An arginine on a loop of TsaE, a tRNA threonylcarbamoyladenosine biosynthesis protein from Actinomycetes, offers a binder both a positive charge and a long stalk to lean on. The binder here is a nanobody of 118 residues. All structures and binding effects below are inferred by computation, and none has been observed.

Target sequence: MQQFGLKLAANLQIGDLIILEGPLGAGKTRLAQSIGKGLLVKSEITSPTFVIVKNYQGRTPFIHADAYRLLDSPIGGLQDLDLDTENSVTVVEWGKNFANQLNDQYLQITISIIDEFKRELKVSSVGERWKSLNL

Starting nanobody: QVQLQESGGGLVQAGGSLRLSCAASGYIFRIESSGWYRQAPGKEREFVAAITSSGRTNYADSVKGRFTISRDNAKNTVYLQMNSLKPEDTAVYYCAALIFNGEAGVYWGQGTQVTVSS

This is the structural model for those sequences.
Amino acid sequence: MQQFGLKLAANLQIGDLIILEGPLGAGKTRLAQSIGKGLLVKSEITSPTFVIVKNYQGRTPFIHADAYRLLDSPIGGLQDLDLDTENSVTVVEWGKNFANQLNDQYLQITISIIDEFKRELKVSSVGERWKSLNL
Amino acid sequence: QVQLQESGGGLVQAGGSLRLSCAASGYIFRIESSGWYRQAPGKEREFVAAITSSGRTNYADSVKGRFTISRDNAKNTVYLQMNSLKPEDTAVYYCAALIFNGEAGVYWGQGTQVTVSS
């Protein structure tokens, strides 16, 4: 998990959107922490579930959001929060349903639980930005 | 065991200049990015500047136009040229780097004190 996040962060640039999917406890926040660490964010990155969005500064501005509480909303979404995704690297946990509101191009990482100590990561992408990704 | 070592800190009068260095030692395959943070007494650690392996730079608004980050790939060293120093720049300056040496890792130096007197 951590090595993947660090290697992904080496490829990131301002404007990039990363969507994290997977069941509760799969490690989405841990992967977000690893991405932030690879962007040289020093501050402790903590789950934004209750506040929905947290902003950090590393070698780029870094937005960490958790859209779980928005999944049952019939109106509104992450776009109502005035996120500066154009000038940041943005990671959204539970963000699949909101991805196209934020960017026409994004990377999705789906985490599956294999057992207590093993996870599987499936990587899929939308848009030309991500076609040359080599992890 | 990769280590980062800062140097070049010290005492300087307002309006003066300092050049910080951060040398990486140990087994290093590649440095992907390097950066500087600073922490003043009683304040949270804040971002100052960063540079990527491709040469892209980013600066905190408070230092734009006064500080310049650069790197020397042959020496595995990153520099921070600090000009037009202000008392508000007084802090411990820390370097950090994302380094590949068989696996990816993020490393932090011990810090170097910069004190700007008025």

Numbering runs sequentially along each chain, without an antibody scheme. The arginine is the target's Arg59, and the site also takes in a loop bearing Leu40 and Lys42 and helical residues including Leu6, Ala10 and Gly38. Each variant makes one substitution in the template, the best design so far.

The binder's Ser33, in CDR1, only grazes the target's Gly38, Leu40 and Arg59. Is Ser33 to Ala a predicted gain, loss or wash? A gain, and this variant becomes the template. Alanine still brushes Leu40 and Arg59, so the contacts explain little, though shedding a hydroxyl beside a leucine may help.

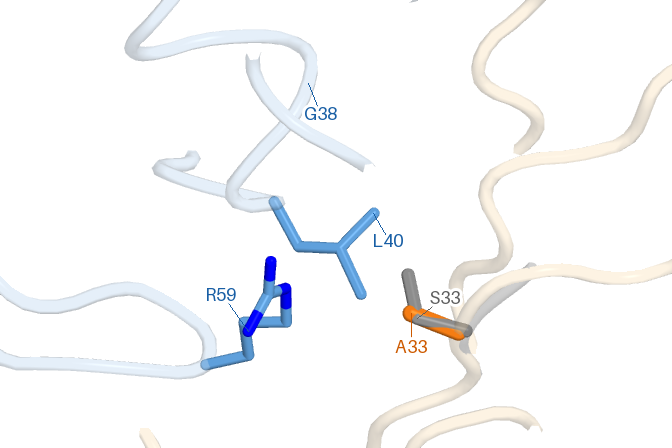
Ser33 to Ala near the target's Gly38, Leu40 and Arg59, with the old side chain gray, the new one orange and target residues blue. The close-ups each come from a single predicted structure, whose polar contacts are dashed; only those that persist from model to model count as bonds in the text.

Leu98, in the binder's CDR3, rests against the target's Ala10 and Gly38. Assume Leu98 to Met is introduced. Is binding predicted to drop? Yes, sharply, so leucine stays. The variant has no reliable placement on the target. Methionine is also hydrophobic, but its longer, unbranched chain may fit poorly against such small residues.

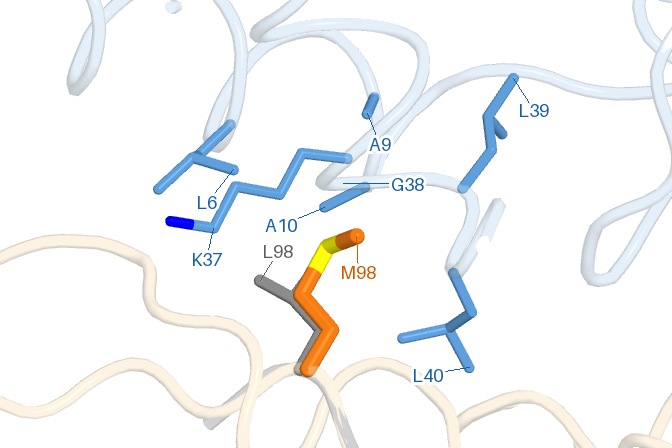
Leu98 to Met, overlaid on the template's pose, with the target's Leu6, Ala10, Gly38 and Leu40.

The binder's Val106, also in CDR3, lies against the target's Lys37 and Leu40. Could Val106 to Tyr cost some grip? Yes, the predicted grip loosens greatly, and valine is kept. No trustworthy complex emerges to inspect, but a tyrosine ring plausibly needs more room than this spot offers.

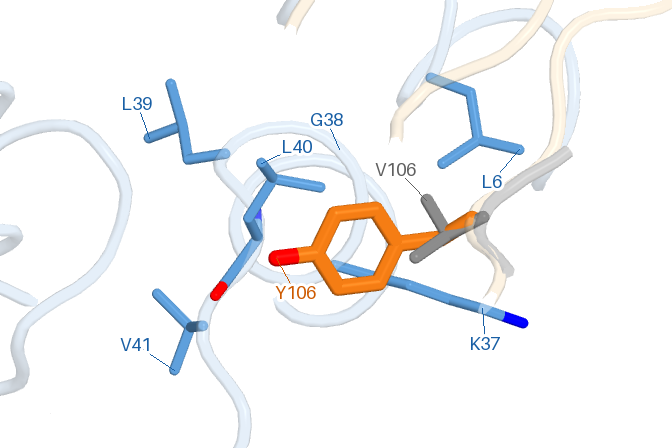
Val106 to Tyr, overlaid on the template's pose, with the target's Leu6, Lys37 and Leu40.

Does Leu98 to Thr, at the binder position touching the target's Ala10 and Gly38, leave affinity intact? No, computed affinity falls steeply, and the template stands. The binding arrangement is uncertain. Threonine is shorter and more polar than leucine, so together with methionine it suggests that both shape and hydrophobicity matter here.

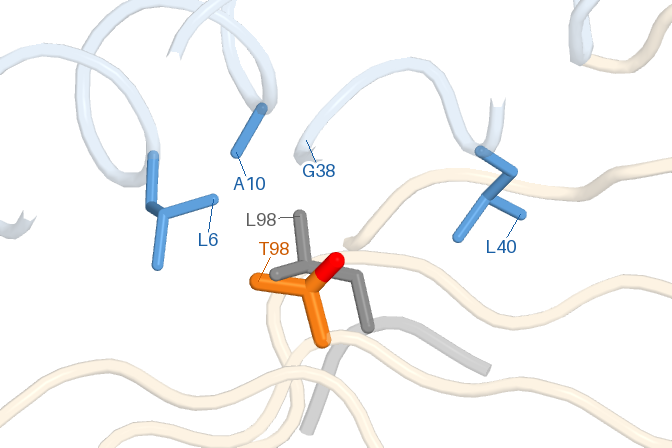
Leu98 to Thr beside the target's Leu6, Ala10, Gly38 and Leu40.

The binder's Ala33 lightly touches the target's Leu40 and Arg59. After Ala33 to Asp, how well is the nanobody expected to bind? Less well than before, so alanine remains. The variant finds no dependable position. Although an arginine is nearby, stripping water from a carboxylate beside Leu40 may cost too much, which fits alanine also outdoing serine.

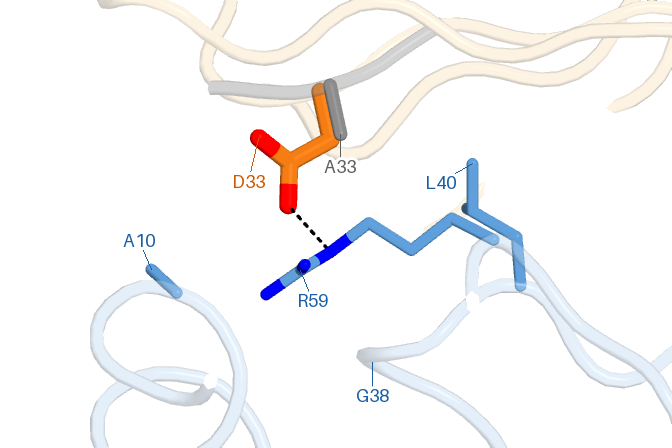
Ala33 to Asp with the target's Ala10, Gly38, Leu40 and Arg59.

In the binder's CDR3, Ala104 touches the target's Leu6 and hydrogen bonds through its backbone to Gln3. Does Ala104 to Trp compute as a gain, a loss or a wash? A gain, and it joins Ala33 in the template. Tryptophan keeps both interactions and extends over the target's Lys7 and Ala10, while the binder's Tyr37 gains a hydrogen bond to the backbone of the target's Lys42. The broad ring probably covers nonpolar helix surface that alanine cannot reach.

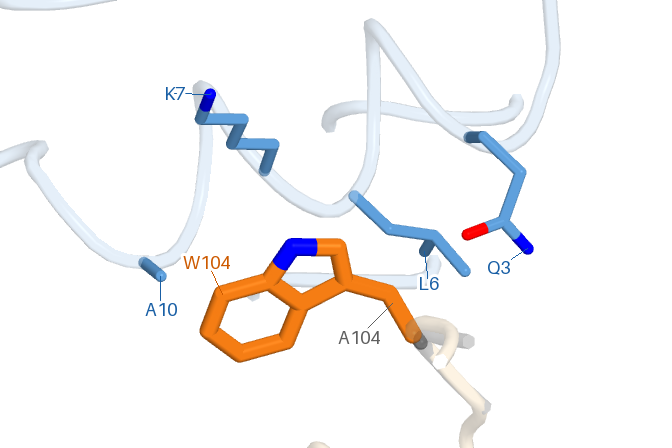
Ala104 to Trp with the target's Gln3, Leu6, Lys7 and Ala10.

The binder's Trp104 now spans the target's Leu6, Lys7 and Ala10 and retains the backbone bond to Gln3. Suppose Trp104 to Arg is made. Is binding predicted to fall? Yes, by a wide margin, so tryptophan stays. No convincing complex forms in the prediction. Length alone seems insufficient, as arginine would bring positive charge to a largely nonpolar patch beside Lys7.

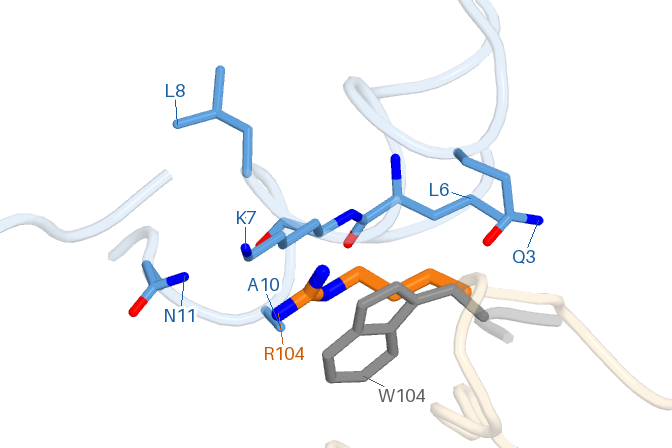
Trp104 to Arg, overlaid on the template's pose, with the target's Gln3, Leu6, Lys7 and Ala10.

In this template, the binder's Leu98 reaches the target's Leu6 as well as Ala10 and Gly38. With Trp104 present, could Leu98 to Thr weaken the grip? Yes, the modelled grip is far looser, and leucine is retained. Threonine hydrogen bonds to the backbone of Gly38, and the binder's Ala33 settles against the target's Arg59. However, leucine's packing disappears, and the binder's Val106 loses the target's Leu40. The polar bond apparently cannot replace the hydrophobic fit.

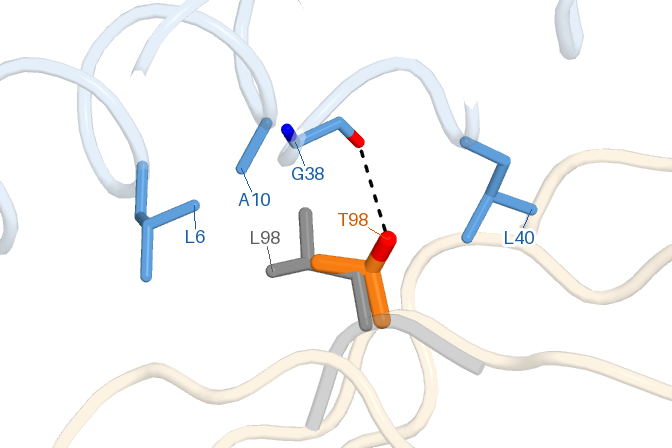
Leu98 to Thr in the Trp104 template, with the target's Leu6, Ala10, Gly38 and Leu40.

Asn58, in the binder's CDR2, leans on the target's Arg59 and hydrogen bonds to its backbone. Does affinity survive Asn58 to Tyr? No, predicted affinity drops heavily, so asparagine stays. Tyrosine touches the target's Ile14, Arg59 and Thr60, but the hydrogen bond is gone, as is one from the binder's Tyr37 to the backbone of the target's Gln57. Those bonds likely position the binder on this loop in a way that extra bulk cannot.

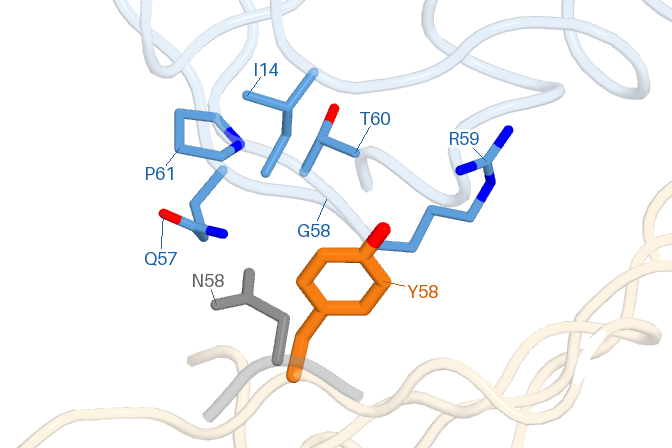
Asn58 to Tyr with the target's Ile14, Gln57, Arg59 and Thr60.

The binder's Gly35, in CDR1, makes only faint contact with the target's Leu40. How well does the nanobody bind after Gly35 to Val? Better, by prediction, and the template now carries Ala33, Val35 and Trp104. Valine nestles against the target's Leu40 and Arg59, probably filling space that glycine leaves empty. The improvement comes despite the binder's Tyr37 losing its hydrogen bond to the backbone of the target's Lys42.

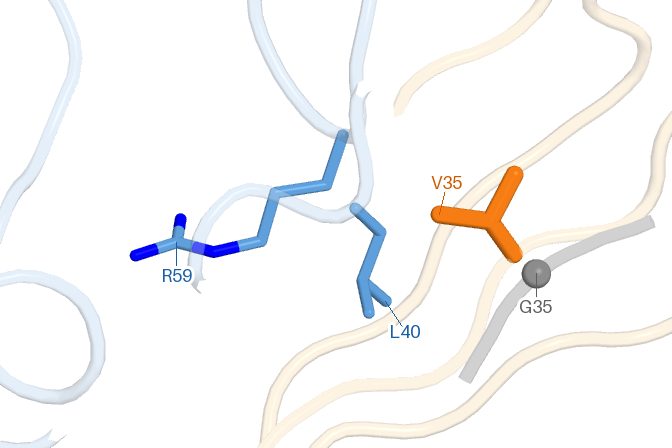
Gly35 to Val with the target's Leu40 and Arg59.

Next door, the binder's Ser34 just skims the target's Leu40. Is Ser34 to Ala a gain, a loss or a wash in the prediction? A wash, and serine is kept. Alanine's contact with Leu40 is equally faint, so the hydroxyl seems to matter little here.

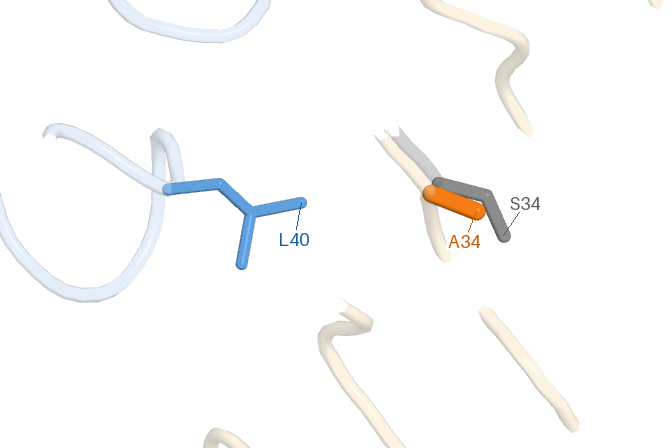
Ser34 to Ala near the target's Leu40.

Thr52, in the binder's CDR2, sits against the target's Arg59. Assume Thr52 to Glu is introduced. Is binding predicted to drop? No, it stays about level, and the template keeps threonine. Glutamate preserves the packing and adds a salt bridge with Arg59. The attraction may be offset by the cost of taking water from the charges and restraining a flexible side chain.

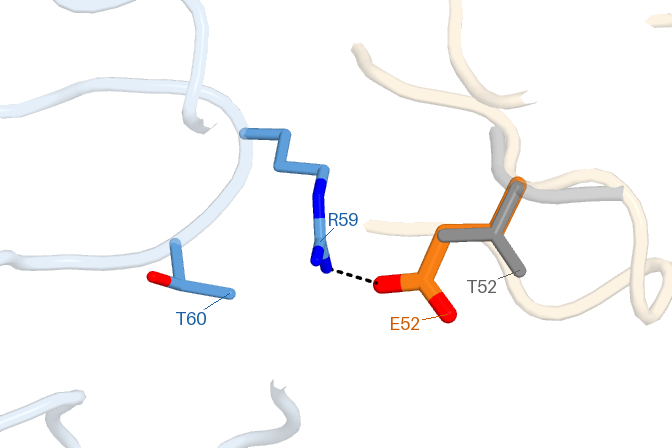
Thr52 to Glu with the target's Arg59 and Thr60.

The binder's Ser54, also in CDR2, has no lasting contact with the target. Could Ser54 to Gly cost some grip? No, the computed grip is much as before, and the template is unchanged. Glycine makes no consistent contact either, and any added loop flexibility appears unimportant.

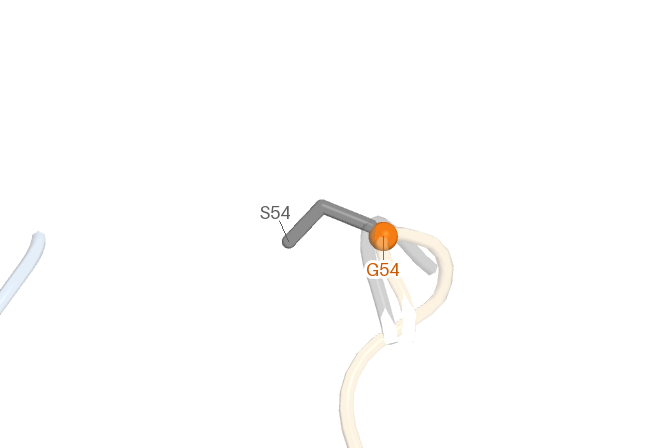
Ser54 to Gly, with no target residue close enough to draw.

Gly102, in the binder's CDR3, does not regularly touch the target. Does Gly102 to Leu leave affinity intact? Yes, predicted affinity is about the same, so glycine remains. Leucine finds no stable partner on the target, and a hydrophobic side chain presumably adds little without a surface to cover.

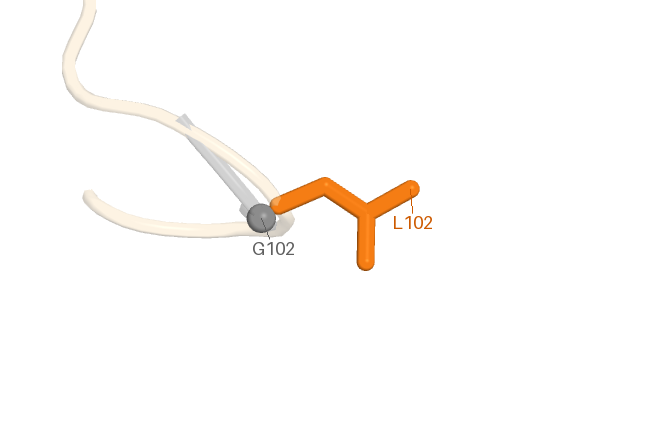
Gly102 to Leu, with no target residue near enough to show.

The binder's Phe29, in CDR1, makes no persistent contact with the target. After Phe29 to Leu, how well is the nanobody expected to bind? About as well as before, and phenylalanine is kept. Leucine likewise stays clear of the target, which probably explains the indifference.

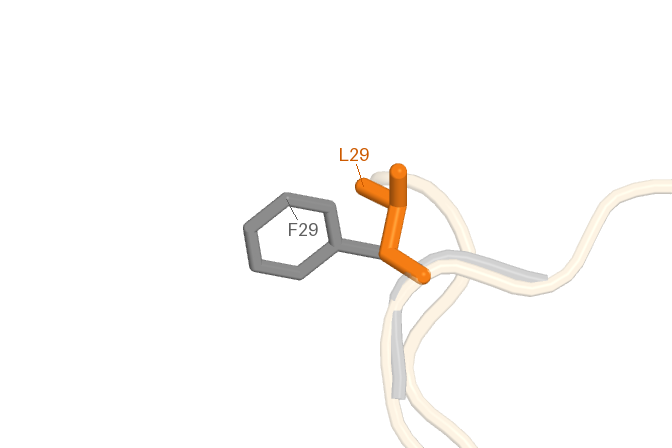
Phe29 to Leu, with no target residue within drawing range.

The best design overall combines Ser33 to Ala, Gly35 to Val and Ala104 to Trp. It is predicted to bind far better than the starting nanobody, with a confidently modelled interface.

Final nanobody: QVQLQESGGGLVQAGGSLRLSCAASGYIFRIEASVWYRQAPGKEREFVAAITSSGRTNYADSVKGRFTISRDNAKNTVYLQMNSLKPEDTAVYYCAALIFNGEWGVYWGQGTQVTVSS

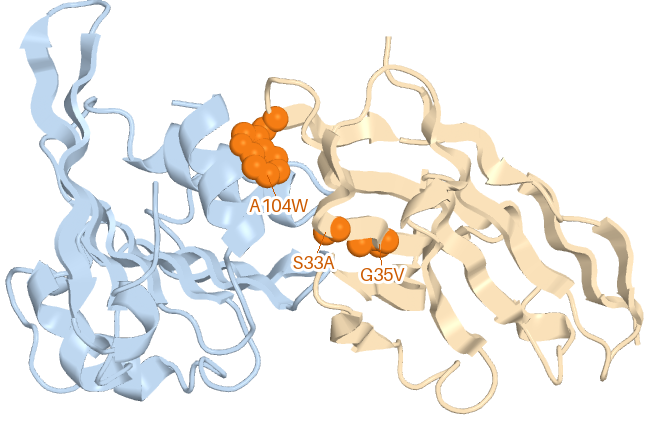
The whole final complex, with the target pale blue, the binder pale orange and the side chains that differ from the start as orange spheres.

For this target, the predictions favor closely fitted nonpolar side chains, supported by hydrogen bonds to the target's backbone. Binder position 104 suits a broad aromatic ring over the target's Leu6, Lys7 and Ala10, and position 98 suits leucine against Leu6, Ala10 and Gly38. Compact valines serve at 35, against the target's Leu40 and Arg59, and at 106, against Lys37 and Leu40, while 33 prefers a small nonpolar residue. The binder's Asn58 bonds to the backbone of the target's Arg59, and its Tyr37, though never varied, bonds to the backbones of Leu40 and Gln57.

The predictions disfavor aspartate at binder position 33, arginine at 104, tyrosine at 58 or 106, and methionine or threonine at 98. They show little return from a salt bridge at 52 or from the substitutions tried at 29, 34, 54 and 102, which touch the target faintly or not at all.